Mutating an antibody Fv against a Bacteroidales phage protein

Target, a phage protein from Bacteroidales (possibly a single domain of it): MEEKKFNVQKRCEEIHAQYGTSEMANYRIQLMCDKIENRAFEAGRKSVLESIPELKWKDEDRRGDEENYIEESYSLTPFGDYSILKWYTPTDITLYFNGEHFKSGITSVQQAKQEANEDYKKRIKQVLGL

Starting Fv, with each chain numbered sequentially: VH: EVQLQQSGAELVKPGSSVKISCKTSGDTSTHAFLNWVKQSHGKSLEWIGNIHLEYGGKRYNQKFKGKATLTVDKSSSTAYIQLNSLTSEDSAVYYCARLSSSSNPGNYGGKSYWGQGTTLTVSS VL: DIVMTQSPASLSASVGDTVTITCRASEFRSNSLTWYQQKQGGSPQLLVYAVSNLADAVPSRFSGSGSGTQFSLKINRLQPEDFGTYYCQHTFFFRAAFGGGTKLEIK

Here is the predicted structure of the unmutated complex.
């Protein structure tokens, strides 16, 4: 119990140093990473990376309020929110992280979700020192 | 640094239309949304809507549909709000803004940028 | 659209006081809840983003908290420069809603 508590506090300090995130956000990130490591151990897996779950998305059709038809998808994480906008005029797919533009010119919503997954895994790797 | 420069104060008659500009400068992403906000004298801020700076896609607060029209001219990096059928209720300060939308930020979500405001007075 | 209900509408306090301003969202969508300070003659200035993160150069006597639909801004050891108007803002999928504001005046 005390050893686990010490490890969480130490990891939170490292997350803050790396990301500048709030104390609550750092704690949630560390708890998420602890769950991923425990899942890998319970599954008998050799790599924590194989145990990182893919992001879950909620897809919404935002017709009616827009001059341009768009489709929106989002995924909430302790690091922040990913948002995907699919545009029809002109045709494009744009990916945002925490409301900031991340990438455009993506060929499909599936590719955008995959790019968000890769960024999410990169952030987890950084927290875990991998 | 992102800067938002708005056009000057307007004094107009009821029933007319007005167009307020907001020019962006600095290292501004073209895939950002620019928001418009109304502040009536002695009253709260009201979100009017936004426009995507690259594609011109718009979102409106239902209260302002039919009152406000948002446009963007990409070649001059300038966004506009047009207000129609003006009444004294439209007298206010109008802001353009890049609003924070982060739910759980690292280094990315702790910024917002506001224009200096444009005072609109609708008077007989 | 989400409606933000902010209270109180005005508040008188002395230098050194601790004050709390609250906002309630009509429904939960995300924790993209922001606090602004506006001084007379100026544009709104970012204080707190994502419920509890202080913006750059904001003193630690400011703190934000809350979850779900209930959010608060607390100012400890109120200073003369803290008087002005405070607004909450919620954002979800690039749509925004502002609270009604709280005018904080010196007693």
């Amino acid at each position: 119990m005390e050893e686990k508590k010490f490890n969480v506090q130490k990891r939170c300090e490292e997350i803050h140093a790396q990301y500048g995130t709030s104390e609550m956000a750092n704690y949630r990130i560390q708890l998420m990473c602890d769950k991923i490591e425990n899942r890998a151990f319970e599954a008998g897996r050799k790599s924590v990376l194989e145990s990182i779950p893919e992001l879950k998305w909620k897809d919404e059709d935002r017709r009616g309020d827009e001059e341009n038809y768009i489709e929106e998808s989002y995924s909430l994480t302790p690091f922040g929110d990913y948002s995907i906008l699919k545009w029809y005029t002109p045709t494009d797919i744009t990916l945002y992280f925490n409301g900031e533009h991340f990438k455009s010119g993506i060929t499909s919503v599936q590719q955008a979700k995959q790019e968000a997954n890769e960024d999410y895994k990169k952030r987890i790797k950084q927290v875990l020192g991998l | 640094e992102v800067q938002l420069q708005q056009s000057g104060a307007e004094l107009v008659k009821p029933g007319s239309s007005v167009k307020i500009s907001c020019k962006t400068s600095g290292d501004t992403s073209t895939h950002a949304f620019l928001n418009w906000v109304k502040q009536s004298h002695g009253k709260s801020l009201e979100w009017i809507g936004n426009i995507h700076l690259e594609y011109g896609g718009k979102r409106y607060n239902q209260k302002f549909k039919g009152k406000a029209t948002l446009t963007v001219d990409k070649s001059s990096s300038t966004a506009y709000i047009q207000l129609n059928s003006l009444t004294s209720e439209d007298s206010a300060v109008y802001y353009c803004a890049r609003l924070s939308s982060s739910s759980n930020p690292g280094n990315y979500g702790g910024k917002s940028y506001w224009g200096q405001g444009t005072t609109l007075t609708v008077s007989s | 659209d989400i409606v933000m209900t902010q209270s109180p509408a005005s508040l008188s306090a002395s230098v050194g006081d601790t004050v709390t301003i609250t906002c309630r969202a009509s429904e939960f969508r995300s924790n993209s809840l922001t606090w602004y300070q506006q001084k007379q003659g100026g544009s709104p200035q970012l204080l707190v983003y994502a419920v509890s993160n202080l913006a750059d150069a904001v003193p630690s006597r400011f703190s934000g908290s809350g979850s779900g639909t209930q959010f608060s801004l607390k100012i400890n050891r109120l200073q003369p420069e803290d008087f002005g108007t405070y607004y909450c803002q919620h954002t979800f999928f690039f749509r925004a809603a502002f609270g009604g504001g709280t005018k904080l005046e010196i007693k």

Every structure and binding outcome described here comes from computational prediction, not from measurement.

Design 1. Under the heavy-chain mutation H:p.His31Gln, the interface is predicted to become neither stronger nor weaker. In CDR-H1, glutamine keeps the histidine's backbone hydrogen bond to target Tyr96 and its contact with target His101, and it now hydrogen-bonds to target Ser104. A backbone bond does not need a particular side chain, which may explain why the two polar residues serve equally well. The starting Fv remains the working design.

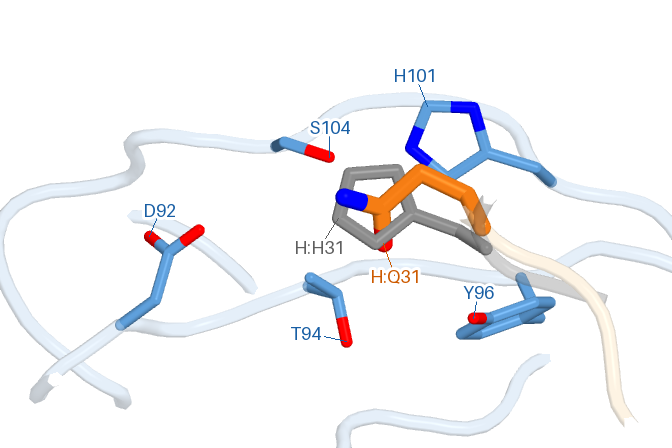
H:p.His31Gln, with the old side chain in gray, the new one in orange, and target residues including Tyr96, His101 and Ser104 in blue. Here and below, any dashes link polar atoms that lie close in one sampled model; the text goes by what most predictions agree on, which may be fewer bonds.

Design 2. The H:p.Tyr55Thr variant is expected to lose affinity for the target. The CDR-H2 tyrosine lies against target Trp87, Pro90 and Asp92, hydrogen-bonds to that aspartate, and bonds through its backbone to target Asn68. Threonine retains only a contact with the aspartate, and H:Lys58 loses its salt bridge to target Glu67. Although threonine also carries a hydroxyl, it probably lacks the reach and broad face that this patch needs. Tyrosine stays.

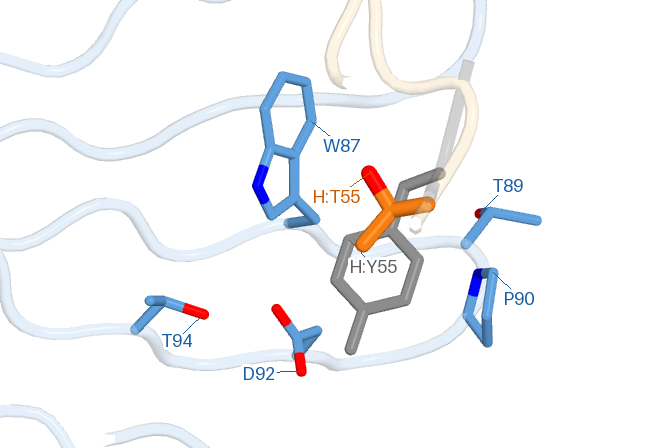
H:p.Tyr55Thr beside target Trp87, Pro90 and Asp92.

Design 3. For H:p.Ser101Asn, the prediction is that binding is flat. This CDR-H3 serine only grazes target Asn98 and Gly99, and asparagine adds an equally faint contact with target Asp81. Neither side chain engages firmly, so there seems to be little to gain or lose in the exchange. The mutation is set aside.

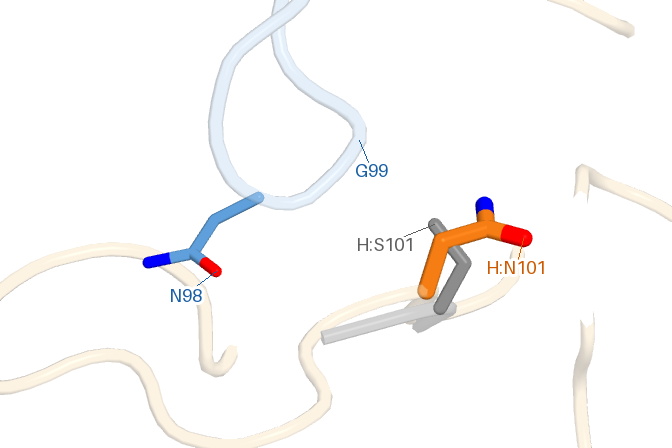
H:p.Ser101Asn near target Asn98 and Gly99.

Design 4. H:p.His52Arg on the binder brings predicted binding down against the working design. The CDR-H2 histidine rests on target Trp87 and hydrogen-bonds to target Tyr96. Arginine still meets the tryptophan, but replaces that bond with one to target Thr94 and a salt bridge to target Asp92. Meanwhile, H:Tyr55 loses its contact with the tryptophan and its bonds to target Asn68 and Asp92. The new salt bridge apparently comes at the expense of a useful neighbor, and histidine is kept.

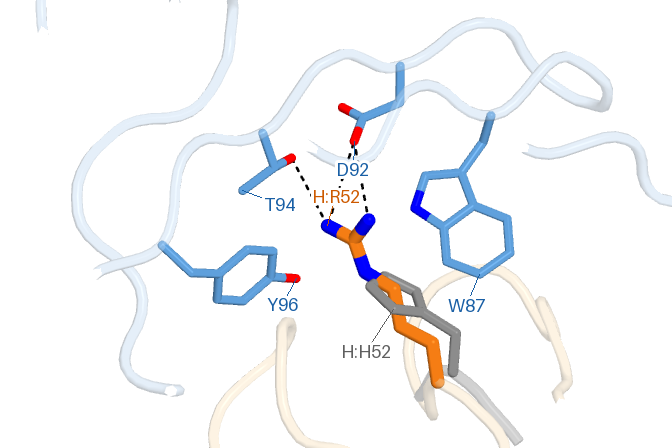
H:p.His52Arg among target Trp87, Asp92, Thr94 and Tyr96.

Design 5. Under the light-chain mutation L:p.Asn31Gly, the modelled interface is about as strong as before. The CDR-L1 asparagine brushes target Arg28, while glycine makes no lasting contact. The salt bridge from H:Lys58 to target Glu67 and the contact of H:Arg59 with target Glu66 also disappear. Both were lost in design 2 as well, which suggests that the cost there comes mainly from the missing tyrosine. The working design is unchanged.

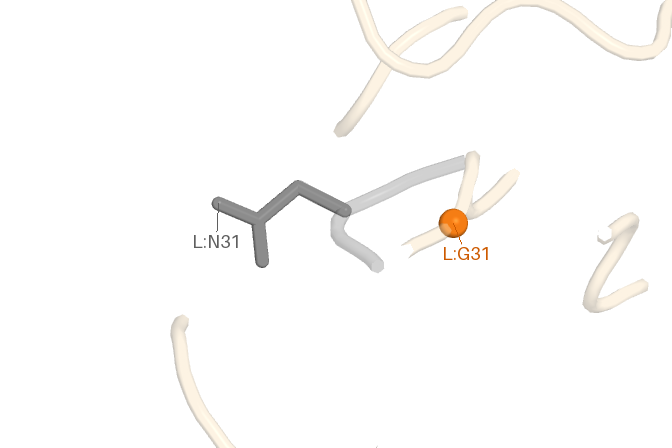
L:p.Asn31Gly, with the old binder laid onto the new pose and no target residue close enough to draw.

Design 6. The H:p.Asn104Ser variant is predicted to gain affinity for the target. Asparagine at this CDR-H3 position simply leans on target Pro78. Serine hydrogen-bonds to the target backbone at Pro78 and Phe79, sits against that phenylalanine, and bonds through its own backbone to target Asn98. Next door, H:Ser103 gains bonds to target Asp81 and Asn98. The shorter side chain plausibly lets the loop settle where its polar groups find partners. This variant becomes the working design.

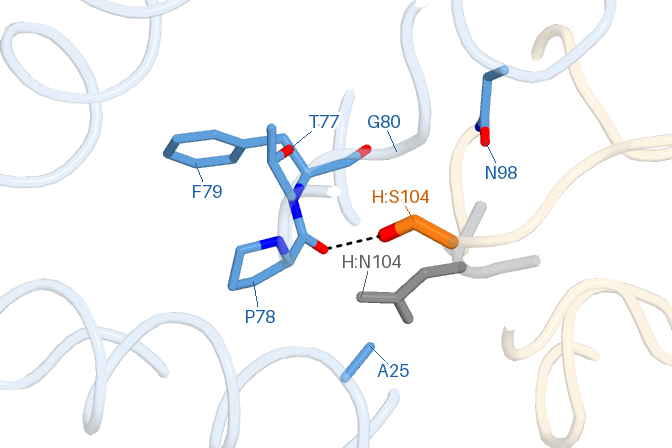
H:p.Asn104Ser with target Pro78, Phe79, Gly80 and Asn98.

Design 7. The call for L:p.Ser52Arg is that computed binding is flat. In CDR-L2, serine's hydrogen bond to target Ser22 gives way to a contact between arginine and target Thr21, and H:Ser104 loses its backbone bond to target Asn98. The added charge forms no salt bridge, and the exchange of contacts appears roughly even. Serine is retained.

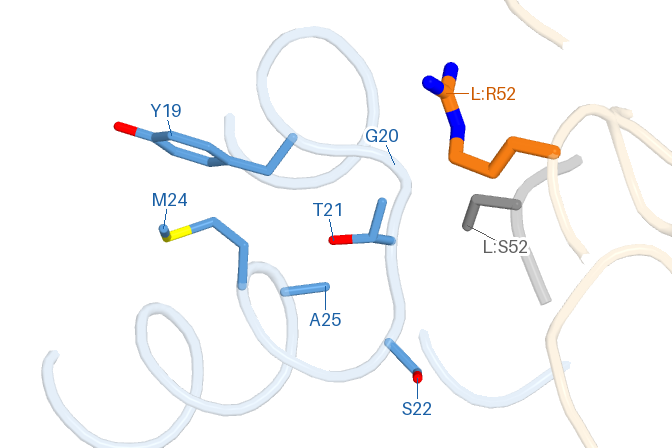
L:p.Ser52Arg beside target Tyr19, Thr21 and Ser22.

Design 8. With L:p.Phe94Gly on the binder, predicted binding is down from the working design. The CDR-L3 phenylalanine covers target Leu85, Tyr96 and Gly99, whereas glycine holds on to nothing. The pose shifts, H:Ser103 loses its bonds to target Asp81, and H:Ser104 loses its bond to target Asn98. The ring probably both buries nonpolar surface and helps seat the Fv so that CDR-H3 lines up. The mutation is dropped.

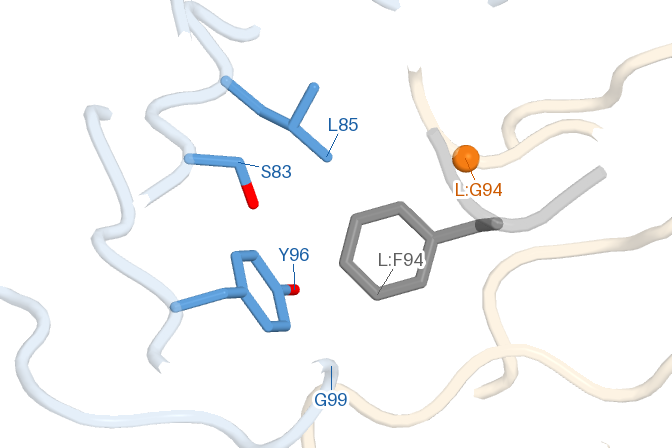
L:p.Phe94Gly facing target Ser83, Leu85, Tyr96 and Gly99.

Design 9. Under H:p.Arg59Lys, the interface is expected to be neither stronger nor weaker. Both residues form a salt bridge from CDR-H2 to target Glu72. Lysine gives up arginine's contacts with target Glu66, including a backbone hydrogen bond, and lies along target Tyr69 instead. Either long, positive side chain seems adequate beside this acidic stretch. The working design keeps arginine.

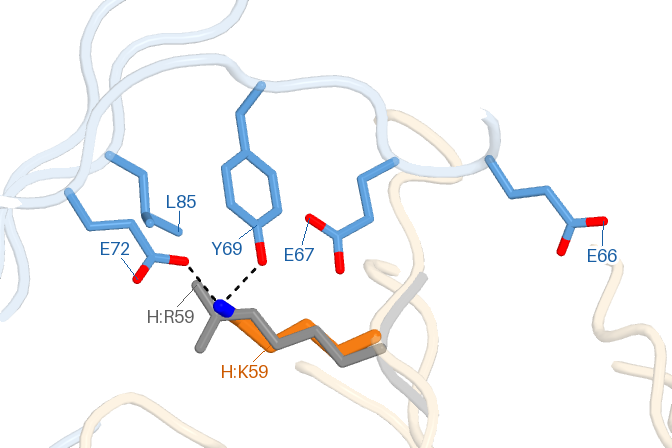
H:p.Arg59Lys near target Glu66, Tyr69 and Glu72.

Design 10. The L:p.Ser32Lys variant gains predicted affinity for the target. The CDR-L1 serine has no stable partner, but lysine reaches target Asp81 and forms a salt bridge. Other contacts rearrange: H:Phe33 meets target Tyr69, L:Phe92 meets target Glu60, and L:Asn53 bonds to target Ser22, while H:Arg59 and L:Phe93 let go of target Glu72. Giving an idle position a complementary charge is the likeliest source of the gain. The mutation joins H:p.Asn104Ser in the working design.

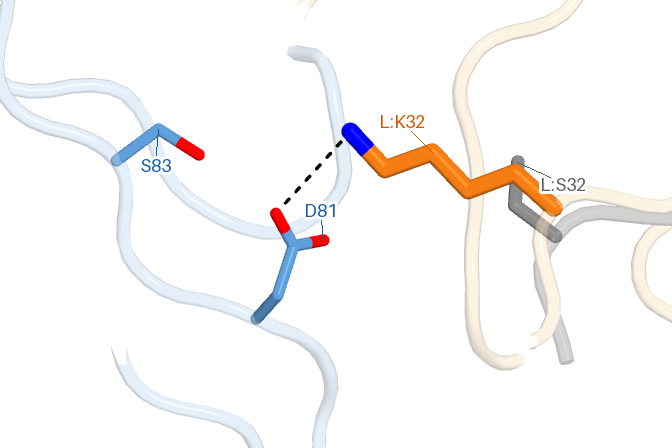
L:p.Ser32Lys with target Asp81 and Ser83.

Design 11. For H:p.Asn50Arg, the prediction is that binding is sharply down. The CDR-H2 asparagine scarcely reaches target Tyr69; arginine hydrogen-bonds to it and forms a salt bridge with target Glu66. However, H:Phe33 trades its contact with target Tyr69 for one with target Tyr96, and H:Ser103 and H:Ser104 lose their backbone bonds to target Asn98. The bulky residue may disturb the surrounding fit, though the contacts do not fully explain so large a drop. Asparagine stays.

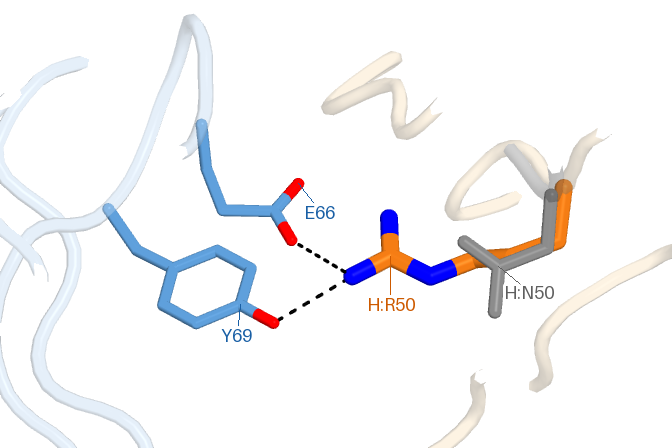
H:p.Asn50Arg beside target Glu66 and Tyr69.

Design 12. L:p.Arg95Lys on the binder leaves modelled binding far below that of the working design. The CDR-L3 arginine lies against target Glu71 and forms a salt bridge with it, despite the like charge of target Arg62 nearby. Lysine loses the glutamate but stays near that positive charge, so it probably keeps the repulsion without the compensating attraction. The same swap is tolerated in design 9, but here arginine's longer reach and flat, forked tip seem to matter. It is kept.

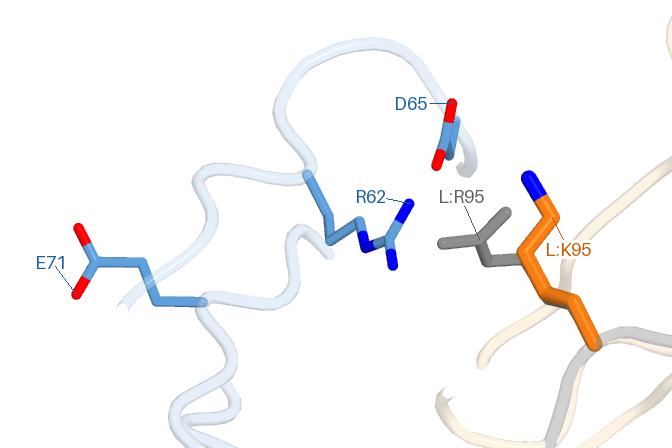
L:p.Arg95Lys among target Arg62, Asp65 and Glu71.

Design 13. Under L:p.Phe93His, the interface is predicted to become much weaker. This CDR-L3 phenylalanine spreads across target Glu60, Glu71, Ser73, Tyr74, Ser83 and Leu85. Histidine touches only target Glu72 and Tyr74, hydrogen-bonding to the former, and L:Arg29 loses its salt bridge to target Glu60. A hydrogen bond from a smaller, more polar ring appears to be poor compensation for such broad coverage of the target's strands. Phenylalanine remains.

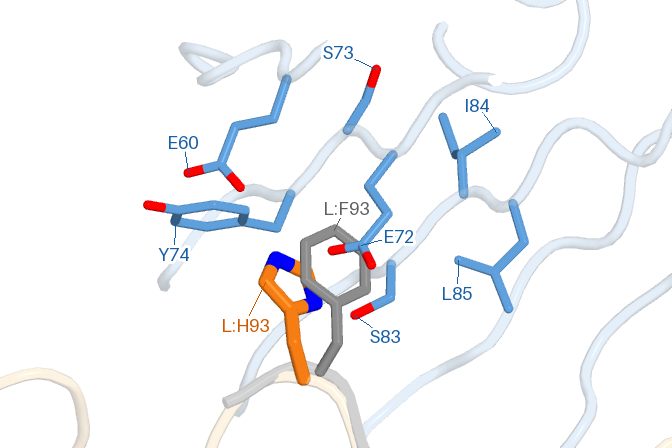
L:p.Phe93His against target Glu60, Glu72, Tyr74, Ser83 and Leu85.

Design 14. The H:p.Gly106Ala variant is expected to keep the affinity of the working design. In CDR-H3, glycine shares a backbone-to-backbone hydrogen bond with target Tyr19. Alanine instead touches target Phe97, while H:Ser104 gains a bond to the backbone of target Phe79. These changes seem to cancel, and the mutation is not carried forward.

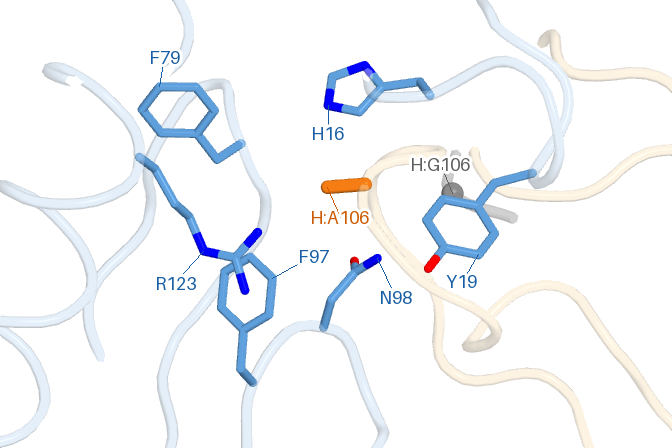
H:p.Gly106Ala near target Tyr19, Phe79 and Phe97.

Design 15. The call for H:p.Ser103Asp is that predicted binding is down. This CDR-H3 serine hydrogen-bonds to both the backbone and side chain of target Asp81, as well as to target Asn98. Aspartate merely skims target Phe79 and Asn98, and H:Ser104 loses its bonds to target Pro78 and Asn98. A carboxylate cannot donate a hydrogen bond as a hydroxyl does, and it is probably repelled by the target's own aspartate. Serine is retained.

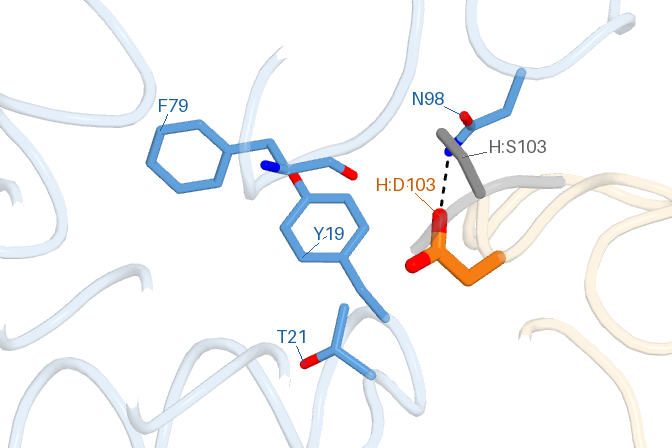
H:p.Ser103Asp, with the old binder laid onto the new pose, near target Tyr19, Thr21, Phe79 and Asn98.

Design 16. With L:p.Lys32Asp on the binder, computed binding falls steeply from the working design. The CDR-L1 salt bridge to target Asp81 disappears, and the new aspartate finds no lasting partner. H:Ser103 also loses its bonds to that same target residue. The series at this position fits a simple electrostatic reading: lysine attracts the target's carboxylate, serine leaves it unpaired, and aspartate likely repels it. Lysine stays.

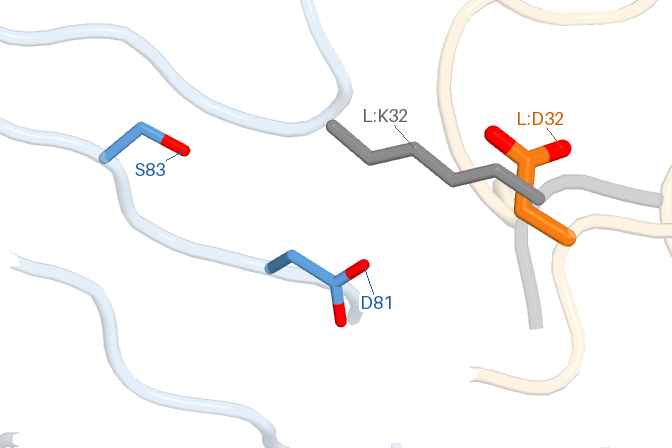
L:p.Lys32Asp with target Asp81 and Ser83.

The best design overall is H:p.Asn104Ser/L:p.Ser32Lys, which is predicted to bind far better than the starting Fv and has a confidently modelled interface.

Final sequence: VH: EVQLQQSGAELVKPGSSVKISCKTSGDTSTHAFLNWVKQSHGKSLEWIGNIHLEYGGKRYNQKFKGKATLTVDKSSSTAYIQLNSLTSEDSAVYYCARLSSSSSPGNYGGKSYWGQGTTLTVSS VL: DIVMTQSPASLSASVGDTVTITCRASEFRSNKLTWYQQKQGGSPQLLVYAVSNLADAVPSRFSGSGSGTQFSLKINRLQPEDFGTYYCQHTFFFRAAFGGGTKLEIK

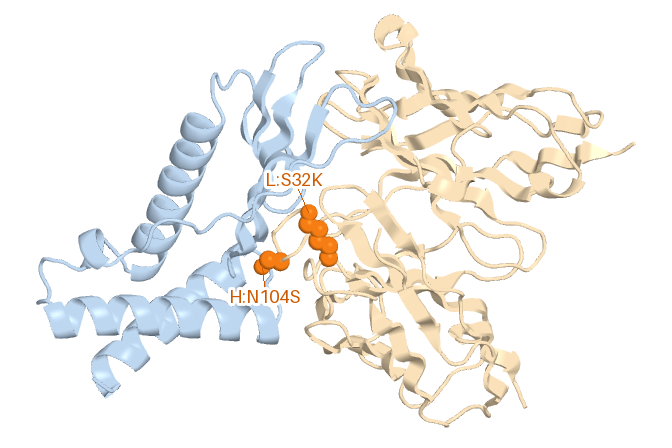
The whole final complex, with the target in pale blue, the binder in pale orange, and the side chains of H:p.Asn104Ser/L:p.Ser32Lys as orange spheres.

The predictions favor a binder that meets the region around target Asp81 and Asn98 with a positive charge and small hydrogen-bond donors. L:Lys32 supplies the charge, while H:Ser103 and H:Ser104 fit closely enough to bond with the target's backbone. Across the target's strands, they favor large aromatic side chains: L:Phe93 over target Tyr74 and Leu85, L:Phe94 at target Tyr96, and H:Tyr55, alongside H:His52, at target Trp87. At L:Arg95, facing target Glu71, they strongly prefer arginine to lysine.

The predictions disfavor acidic residues near target Asp81, smaller or more polar replacements for the phenylalanine and tyrosine anchors, and arginine in place of H:Asn50 or H:His52, where a new salt bridge comes with losses elsewhere. The mutations tried at H:His31, H:Arg59, H:Ser101, H:Gly106, L:Asn31 and L:Ser52 make little difference. Against this target, a new contact is most likely to raise predicted affinity when it leaves the aromatic anchors and the hydrogen bonds of the CDR-H3 serines in place.